# Nanobody replacements against plant SRP19

How can a binder grip a surface that mixes oily side chains with acids, histidines and the polar backbone of a strand? Covering hydrocarbon is generally rewarding, but polar groups that lose their water need new partners. This site on the signal recognition particle 19 kDa protein (SRP19) of land plants poses that problem to a nanobody.

Target sequence: MDGGGGGGDLRSSIKKWNVIYPVYINSKKTVAEGRRIASGKACPDPTCVEIADCCHHLKIPHAIELDKAYPRDFFQVGRVRVQLKKEDGSPVNPSIKTKKQLLIQIAELVPKHHGRTKKQEPASSSAAGTSKPGGKGGKKKK

Starting nanobody: QVQLQESGGGLVQAGGSLRLSCAASGSLDDYNIVGWYRQAPGKQREFVAISHPFDTGYAGSVKGRFTISRDNAKNTVYLQMNSLEPEDTAVYYCNVWPDLRQYWGQGTQVTVSA

The two are predicted to dock like this:
């Protein structure tokens, strides 16, 4: 909670917003560890910064909340608060009516970040073996 | 494409202050995520500060001493660094996340002498 500089009143106004943790969409985590969407719809090792940037792309108001439990690995911890509904109850983005819909759309967008175009990922070989069952990759089946 | 250029680095004695600036060639809106990172010799690049309209965040080692800010009218991001310590010596990079892309500056050297 050490971040907070000029944002105290904004903190109060967003407390009612939904919260997204990176684990919710992390394909390398199990449901028991916190994943909330199917592993085939998730993405590997998302960061809260990437999630926030996806929210910006989707025109979803959001706020990053940092976590100090991992001082050298800021992007694997933390969370993003998101506003799904306006004050009148209508969706802020008409294509996104539920938290789960937002999680799925974020998980589709994270791998499209420019910095993820295979710079340093042994994960691409993991992805090829996503299923461990050896199926053909992609939105692939198996 | 967004180009970023840092300035304001230099040599300063421990306890001193510096203000880094990062000029962006494109427009920044309130929701672009902007940040500062640093890399000391022989170490990995590490997070320093991040700014977003609803929150700012700092690495624990700089909290209370550094302040990130931005002036979107000038397309500029700032890092005010107070109470500098020799451990703050590094090349400082600014970073911007406009819409599924990430851009980095070329870096500015900060050296804090004991």
């Amino acid at each position: 909670m050490d971040g907070g500089g000029g944002g105290g009143d904004l903190r109060s106004s967003i407390k009612k917003w939904n919260v997204i943790y990176p684990v919710y969409i992390n394909s390398k985590k199990t449901v028991a560890e916190g994943r909330r969407i199917a592993s085939g719809k998730a993405c590997p090792d998302p960061t809260c910064v990437e999630i926030a940037d996806c929210c910006h792309h989707l025109k979803i108001p959001h706020a990053i909340e940092l976590d100090k439990a991992y001082p050298r690995d800021f992007f694997q911890v933390g969370r993003v608060r998101v506003q799904l509904k306006k004050e009148d109850g209508s969706p802020v983005n008409p294509s996104i009516k539920t938290k789960k819909q937002l999680l799925i759309q974020i998980a589709e967008l994270v791998p499209k970040h420019h910095g993820r175009t295979k710079k340093q990922e042994p994960a691409s070989s993991s992805a090829a073996g996503t299923s461990k069952p050896g199926g053909k990759g992609g939105k692939k089946k198996k | 494409q967004v180009q970023l250029q840092e300035s304001g680095g230099g040599l300063v004695q421990a306890g001193g202050s510096l203000r880094l600036s990062c000029a962006a060639s494109g427009s920044l809106d309130d929701y672009n995520i902007v940040g500062w990172y640093r890399q000391a010799p022989g170490k990995q690049r590490e997070f320093v500060a991040i700014s977003h309209p609803f929150d700012t965040g700092y690495a624990g080692s700089v909290k209370g001493r550094f302040t990130i800010s931005r002036d979107n009218a000038k397309n500029t991001v700032y890092l005010q660094m107070n109470s500098l310590e020799p451990e703050d010596t590094a090349v400082y990079y600014c970073n911007v996340w406009p819409d599924l892309r990430q851009y980095w500056g070329q870096g500015t050297q900060v050296t804090v002498s004991a």

Structures and binding effects here are a model's predictions, presumably reasonable guesses, and none is measured. Numbering runs sequentially along each chain, without an antibody scheme. Residues are the nanobody's unless marked as the target's.

At the start, the CDR1 and CDR3 loops meet the target helix bearing Val49, Asp53 and His57, and CDR3 also reaches target His114. CDR2 lies by the target strand from His62 to Leu66. Each variant is built on and compared with the baseline, the best design up to that point.

## H52N and G57N

Problem: What's the binding verdict on H52N with G57N?

Solution: Favorable: stronger predicted binding. In CDR2, His52 hydrogen-bonds to target His62, while Gly57 only grazes target Leu66. In an adjusted pose, Asn52 bonds to the backbone of target His62, and Asn57 to that of target Ile64 and Leu66. Amides suit a strand's exposed backbone because they both donate and accept hydrogen bonds. Both replacements enter the baseline.

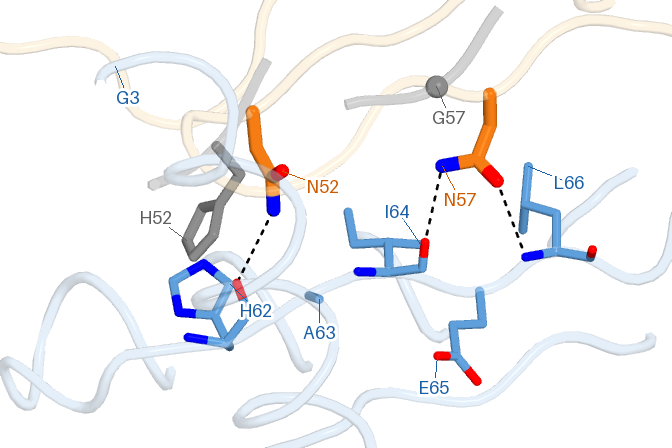
H52N and G57N beside target His62 to Leu66, with old side chains gray, new ones orange and target residues blue. Only one of the repeated predictions is pictured each time, with dashes for its possible hydrogen bonds; some don't hold up in repeat predictions, and the text doesn't count them.

## D55E and L100T

Problem: Is D55E with L100T an upgrade?

Solution: No, a large predicted downgrade. Asp55 in CDR2 sits near the like charge of target Glu65, and glutamate keeps that charge. Leu100 in CDR3 rests against target His57, and threonine is shorter and more polar. The variant cannot be placed reliably, so neither new contacts nor blame can be assigned.

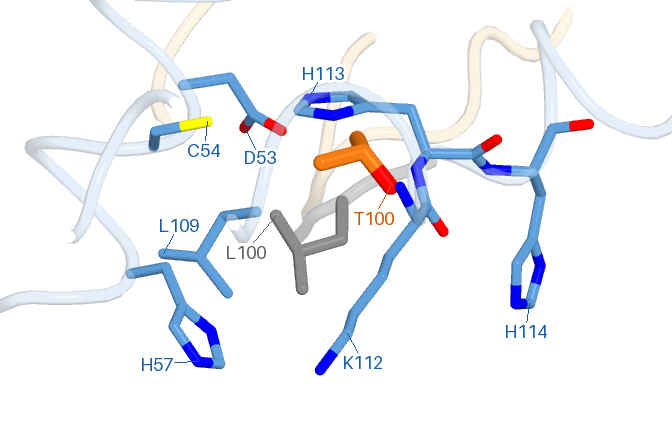
L100T, laid onto the earlier pose, near target Asp53, His57 and His114.

## Y31F

Problem: Classify Y31F as affinity-enhancing, affinity-reducing or neutral.

Solution: Predicted to be affinity-enhancing. Neither tyrosine nor phenylalanine at this CDR1 position keeps a lasting hold on the target. The nanobody resettles and Leu100 gains contact with target His113, but the contacts do not explain how removing a hydroxyl brings this about. Y31F joins the baseline.

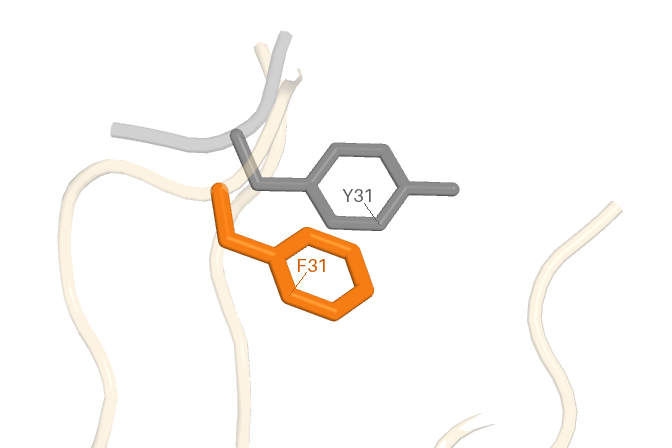
Y31F, with no target residue near enough to draw.

## N52H and P53S

Problem: What's the verdict on N52H with P53S?

Solution: Unfavorable: weaker modelled binding. His52 touches target His62 and Ile64 and bonds to the former, but Asn52's backbone link is gone. Position 53 stays clear of the target. Asp55 gains a salt bridge to target Arg11, while Phe54 loses target Ile14. The lost contacts may outweigh the new ones, or removing proline may loosen CDR2.

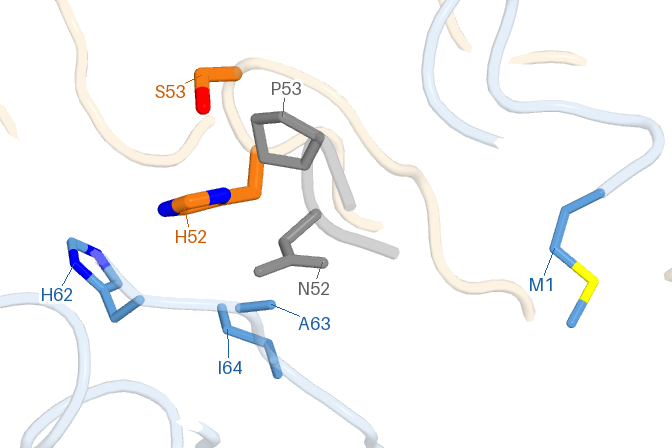
N52H and P53S near target His62, Ala63 and Ile64.

## L100I

Problem: Is L100I an upgrade?

Solution: No, the prediction is a steep downgrade. Leu100 nestles among target Cys54, His57 and His113, while its backbone bonds to target Asp53 and His114. With isoleucine, no trustworthy pose emerges. The two are isomers, so shape is the likely cause: isoleucine, like threonine, branches right beside the backbone.

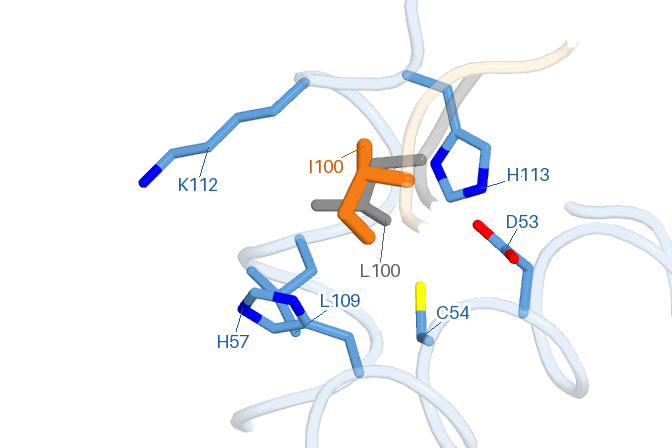
L100I near target Cys54, His57 and His113.

## N57G

Problem: How does N57G classify for affinity?

Solution: Strongly affinity-reducing in the model. Glycine gives up the hydrogen bonds to the backbone of target Ile64 and Leu66. As the nanobody moves, Phe54 also loses target Pro61 and Leu100 loses target His113. This lone reversal suggests that Asn57 anchors the wider interface.

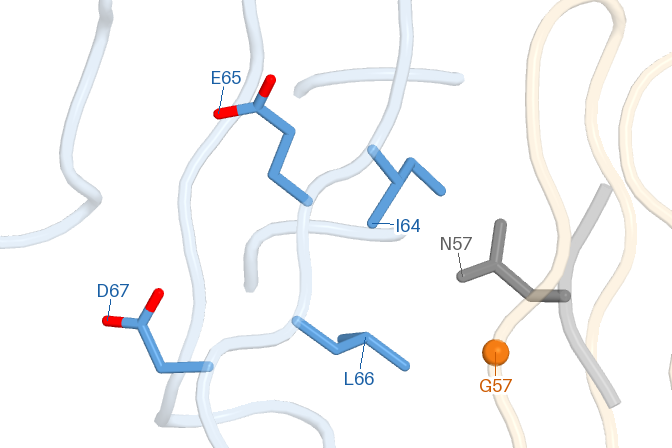
N57G beside target Ile64, Glu65 and Leu66.

## P53N and N57G

Problem: What's the binding verdict on P53N with N57G?

Solution: Unfavorable: binding is expected to weaken. Gly57 again forfeits the strand bonds, and Asn53 finds no stable partner. Asn32 gains a hydrogen bond to target Asp53, while Phe54 loses target Ile14. That new bond may help explain why the drop is milder than with N57G alone.

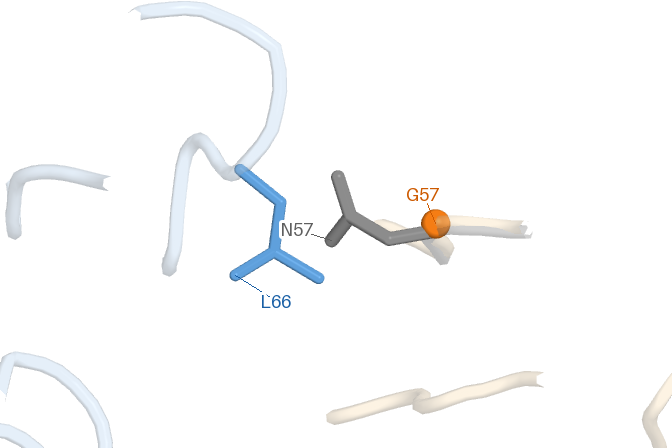
N57G near target Leu66, with the old binder laid onto the new pose.

## F54R and D99N

Problem: Is F54R with D99N an upgrade?

Solution: No, more of a predicted sidegrade. Phe54 in CDR2 covers a largely hydrophobic patch of target Leu10, Ile14, Trp17, Pro61, His62 and Ala63. Arginine retains target Leu10, Trp17 and Pro61, probably through its long hydrocarbon stem. In CDR3, Asn99 keeps Asp99's hydrogen bond to target His57. The baseline stands.

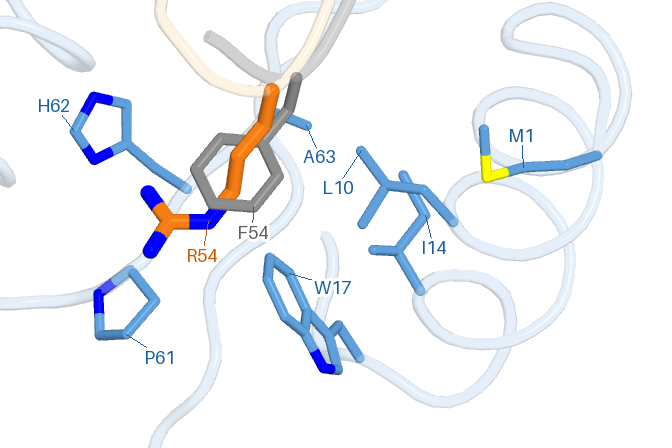
F54R against target Leu10, Ile14, Trp17 and Pro61.

## D55T and P98S

Problem: Classify the effect of D55T with P98S on affinity.

Solution: Affinity-enhancing, by prediction. Asp55 merely skims the strand, whereas Thr55 lies against target Ala63 and bonds to the backbone of target Ile64. It also removes a negative charge near target Glu65. Position 98 in CDR3 stays marginal, though Asp99's backbone now bonds to target Asp53. Either replacement could contribute, and both are carried forward.

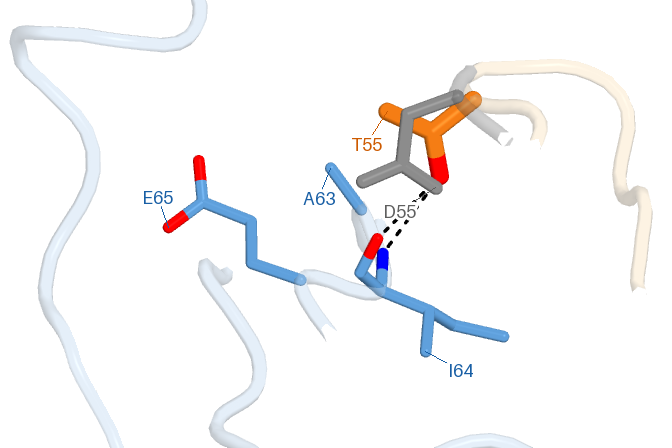
D55T beside target Ala63, Ile64 and Glu65.

## F54D and N57R

Problem: What's the verdict on F54D with N57R?

Solution: Unfavorable: weaker computed binding. Short, charged Asp54 hardly reaches the hydrophobic patch that phenylalanine covers. Arg57 lies along target Glu65 and Leu66 but lacks asparagine's backbone bonds. Both losses plausibly matter.

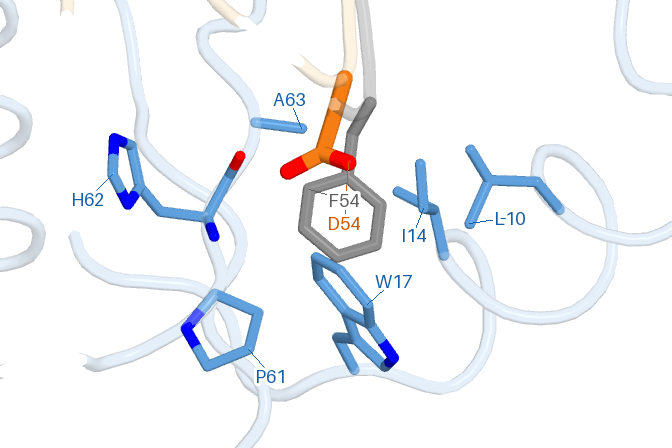
F54D near target Leu10, Ile14 and Trp17.

## I33F and R101N

Problem: Is I33F with R101N an upgrade?

Solution: No, a modelled downgrade. Ile33 in CDR1 spans target Val49, Ala52, Asp53 and Ile64. Phenylalanine trades target Val49 and Asp53 for target His62 as the nanobody repositions. In CDR3, Asn101 touches target His114 as arginine does. The ring may be too bulky between helix and strand, though its effect is not isolated.

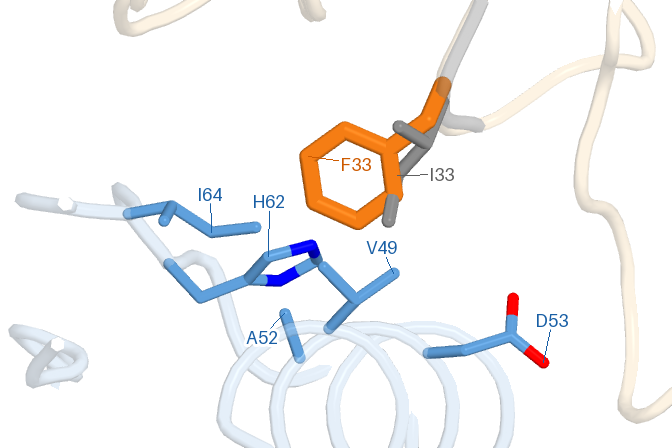
I33F among target Val49, Ala52, His62 and Ile64.

## I33V and R101F

Problem: How does I33V with R101F classify?

Solution: Neutral for predicted affinity. The smaller Val33 keeps target Val49 and Ile64 but releases target Ala52 and Asp53, while Ile50 gains contact with target Ile64. Phe101 still meets target His114. Both positions seem to allow some latitude, and the baseline is unchanged.

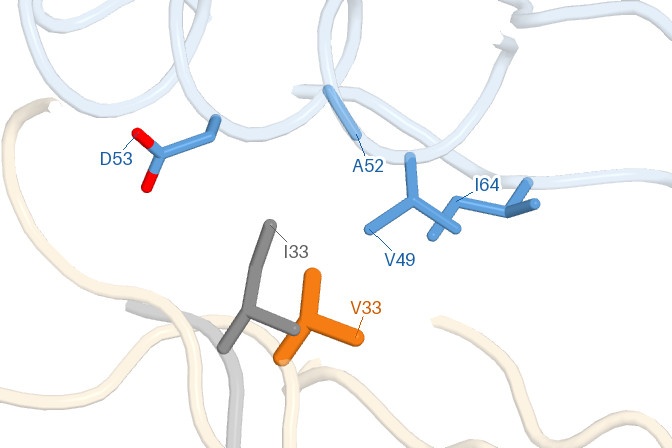
I33V near target Val49, Ala52 and Ile64.

## L100V

Problem: What's the binding verdict on L100V?

Solution: Unfavorable: weaker predicted binding. Valine preserves the backbone bonds to target Asp53 and His114 and still touches target His113, but loses target His57 and Leu109. Asp99's bond to target Asp53 and Phe54's contact with target Leu10 also go. Leucine's reach appears to matter beyond its backbone bonds.

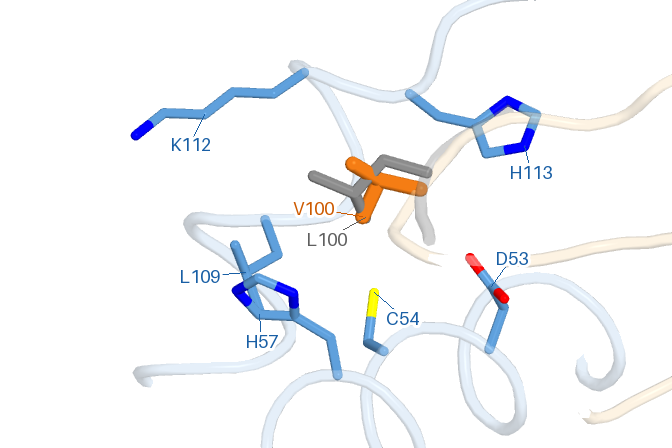
L100V near target His57, Leu109 and His113.

## N57I and W97N

Problem: Is N57I with W97N an upgrade?

Solution: No, an expected downgrade. Ile57 touches target Ile64 and Leu66, but its side chain cannot hydrogen-bond. In CDR3, Asn97 keeps target Val49 and Asp53 while losing tryptophan's contacts with target Glu50 and His113. Gln102 gains bonds to target Glu50 and His114, but Asn32 and Asn52 lose theirs to target His62. Weaker anchoring to the strand is one likely cost.

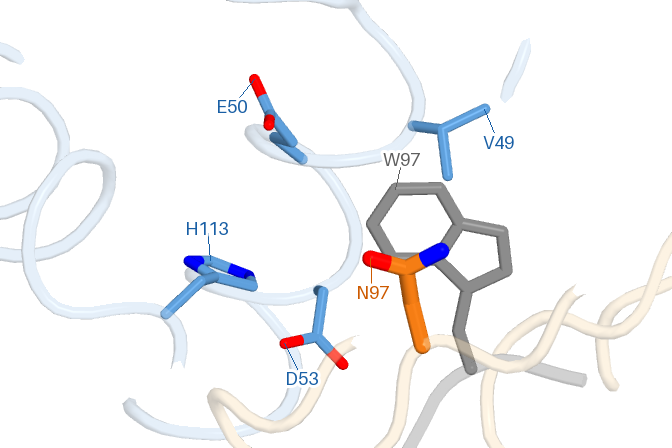
W97N near target Val49, Glu50, Asp53 and His113.

## D99T and L100I

Problem: Classify D99T with L100I by its effect on affinity.

Solution: Affinity-reducing in the prediction. Thr99 loses aspartate's bonds to target Asp53 and His57. Ile100 can be placed this time and keeps its backbone bonds, but like valine it misses target His57 and Leu109. Both replacements thus seem to loosen CDR3's hold on the helix.

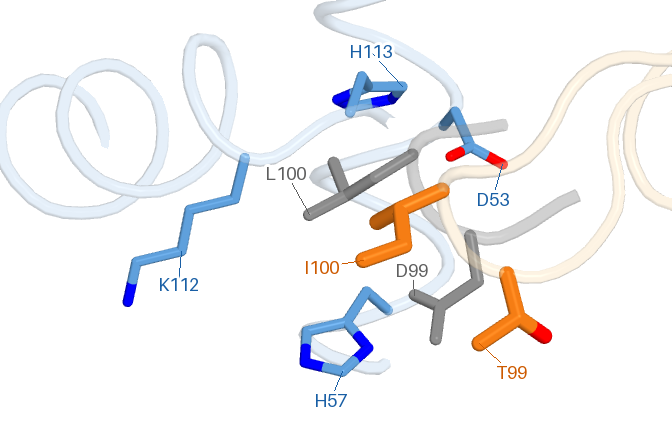
D99T and L100I near target Asp53, His57 and His113, with the old binder laid onto the new pose.

## D99N

Problem: What's the verdict on D99N?

Solution: Indifferent: no real change in modelled binding. Asparagine reproduces both the backbone bond to target Asp53 and the hydrogen bond to target His57. Shape and hydrogen bonding therefore appear to count for more than charge here. The baseline keeps Asp99.

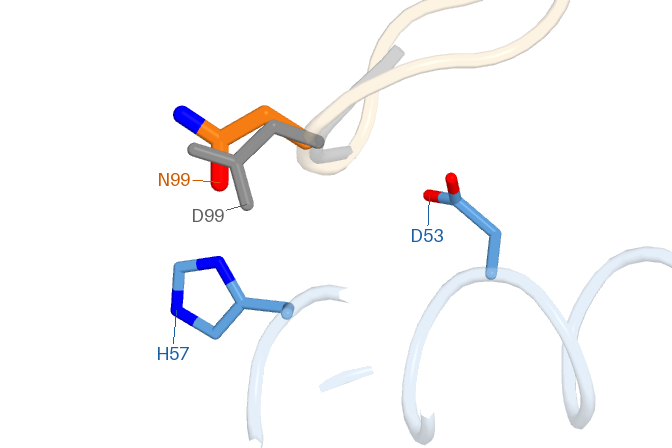
D99N beside target Asp53 and His57.

## L28I and W97R

Problem: Is L28I with W97R an upgrade?

Solution: Yes, a predicted upgrade. Arg97 gives up tryptophan's contacts with target Glu50 and His113, but still meets target Val49 and adds a salt bridge to target Asp53. Asp99's backbone bond moves from target Asp53 to target His56, and Ile33 loses target Ala52 and Asp53. Position 28 in CDR1 has no persistent contact either way. Charge pairing is the likeliest explanation, though L28I may contribute. Both enter the baseline.

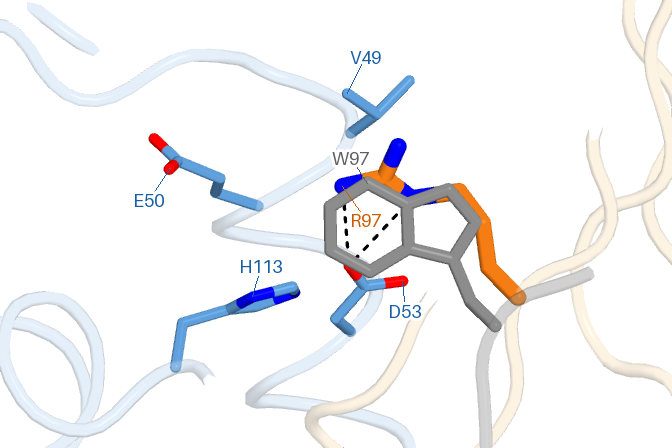
W97R near target Val49, Glu50 and Asp53.

## T55D and N57G

Problem: How does T55D with N57G classify?

Solution: Affinity-reducing, as computed. Both positions lose their bonds to the target strand's backbone, and Asp55 returns a negative charge near target Glu65. Ile50 loses target Ile64, and a new contact between Trp104 and target Pro133 apparently fails to compensate.

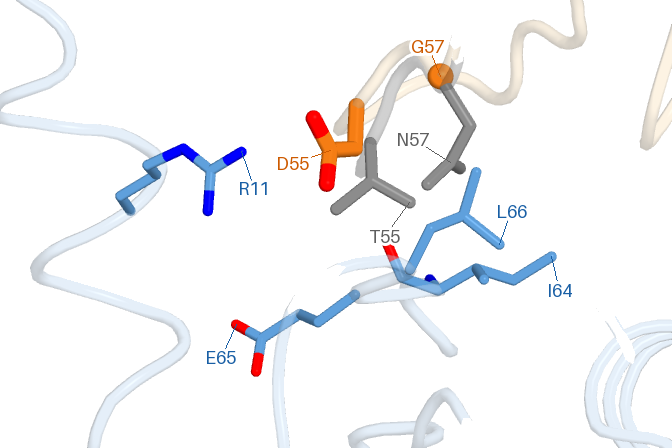
T55D and N57G near target Arg11, Ile64, Glu65 and Leu66, with the old binder laid onto the new pose.

## The resulting design

The best design carries L28I, Y31F, H52N, D55T, G57N, W97R and P98S. It is predicted to bind far better than the start, with a confidently modelled interface.

Final nanobody: QVQLQESGGGLVQAGGSLRLSCAASGSIDDFNIVGWYRQAPGKQREFVAISNPFTTNYAGSVKGRFTISRDNAKNTVYLQMNSLEPEDTAVYYCNVRSDLRQYWGQGTQVTVSA

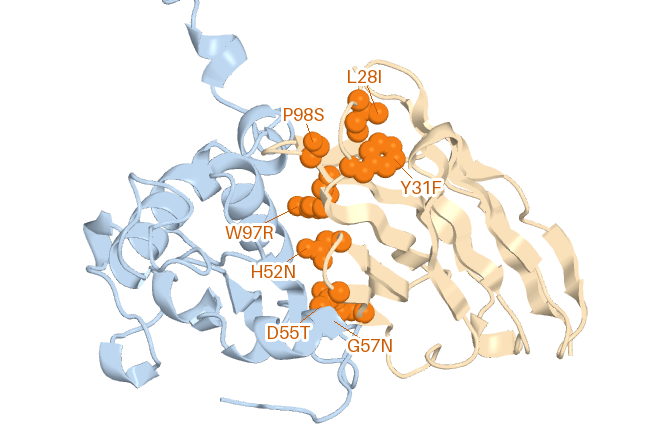
The whole final complex, with the target pale blue, the binder pale orange and side chains that differ from the start as orange spheres.

## What this target wants

Along the target strand from His62 to Leu66, the predictions favor compact, uncharged side chains that hydrogen-bond to backbone: Asn52, Thr55 and, most clearly, Asn57. Nearby, Phe47 and Ile50 cover target Leu66. The hydrophobic patch around target Leu10 and Trp17 suits a large side chain at 54, phenylalanine or apparently arginine.

On the helix side, the predictions favor a modest aliphatic residue at 33, arginine at 97 opposite target Asp53, and aspartate or asparagine at 99 for target His57. Position 100 prefers leucine over every alternative tried.

The things to avoid are glycine at 57 and side chains that branch beside the backbone at 100. On the less certain evidence of paired replacements, the predictions also disfavor acids at 54 or 55 and an aromatic ring at 33.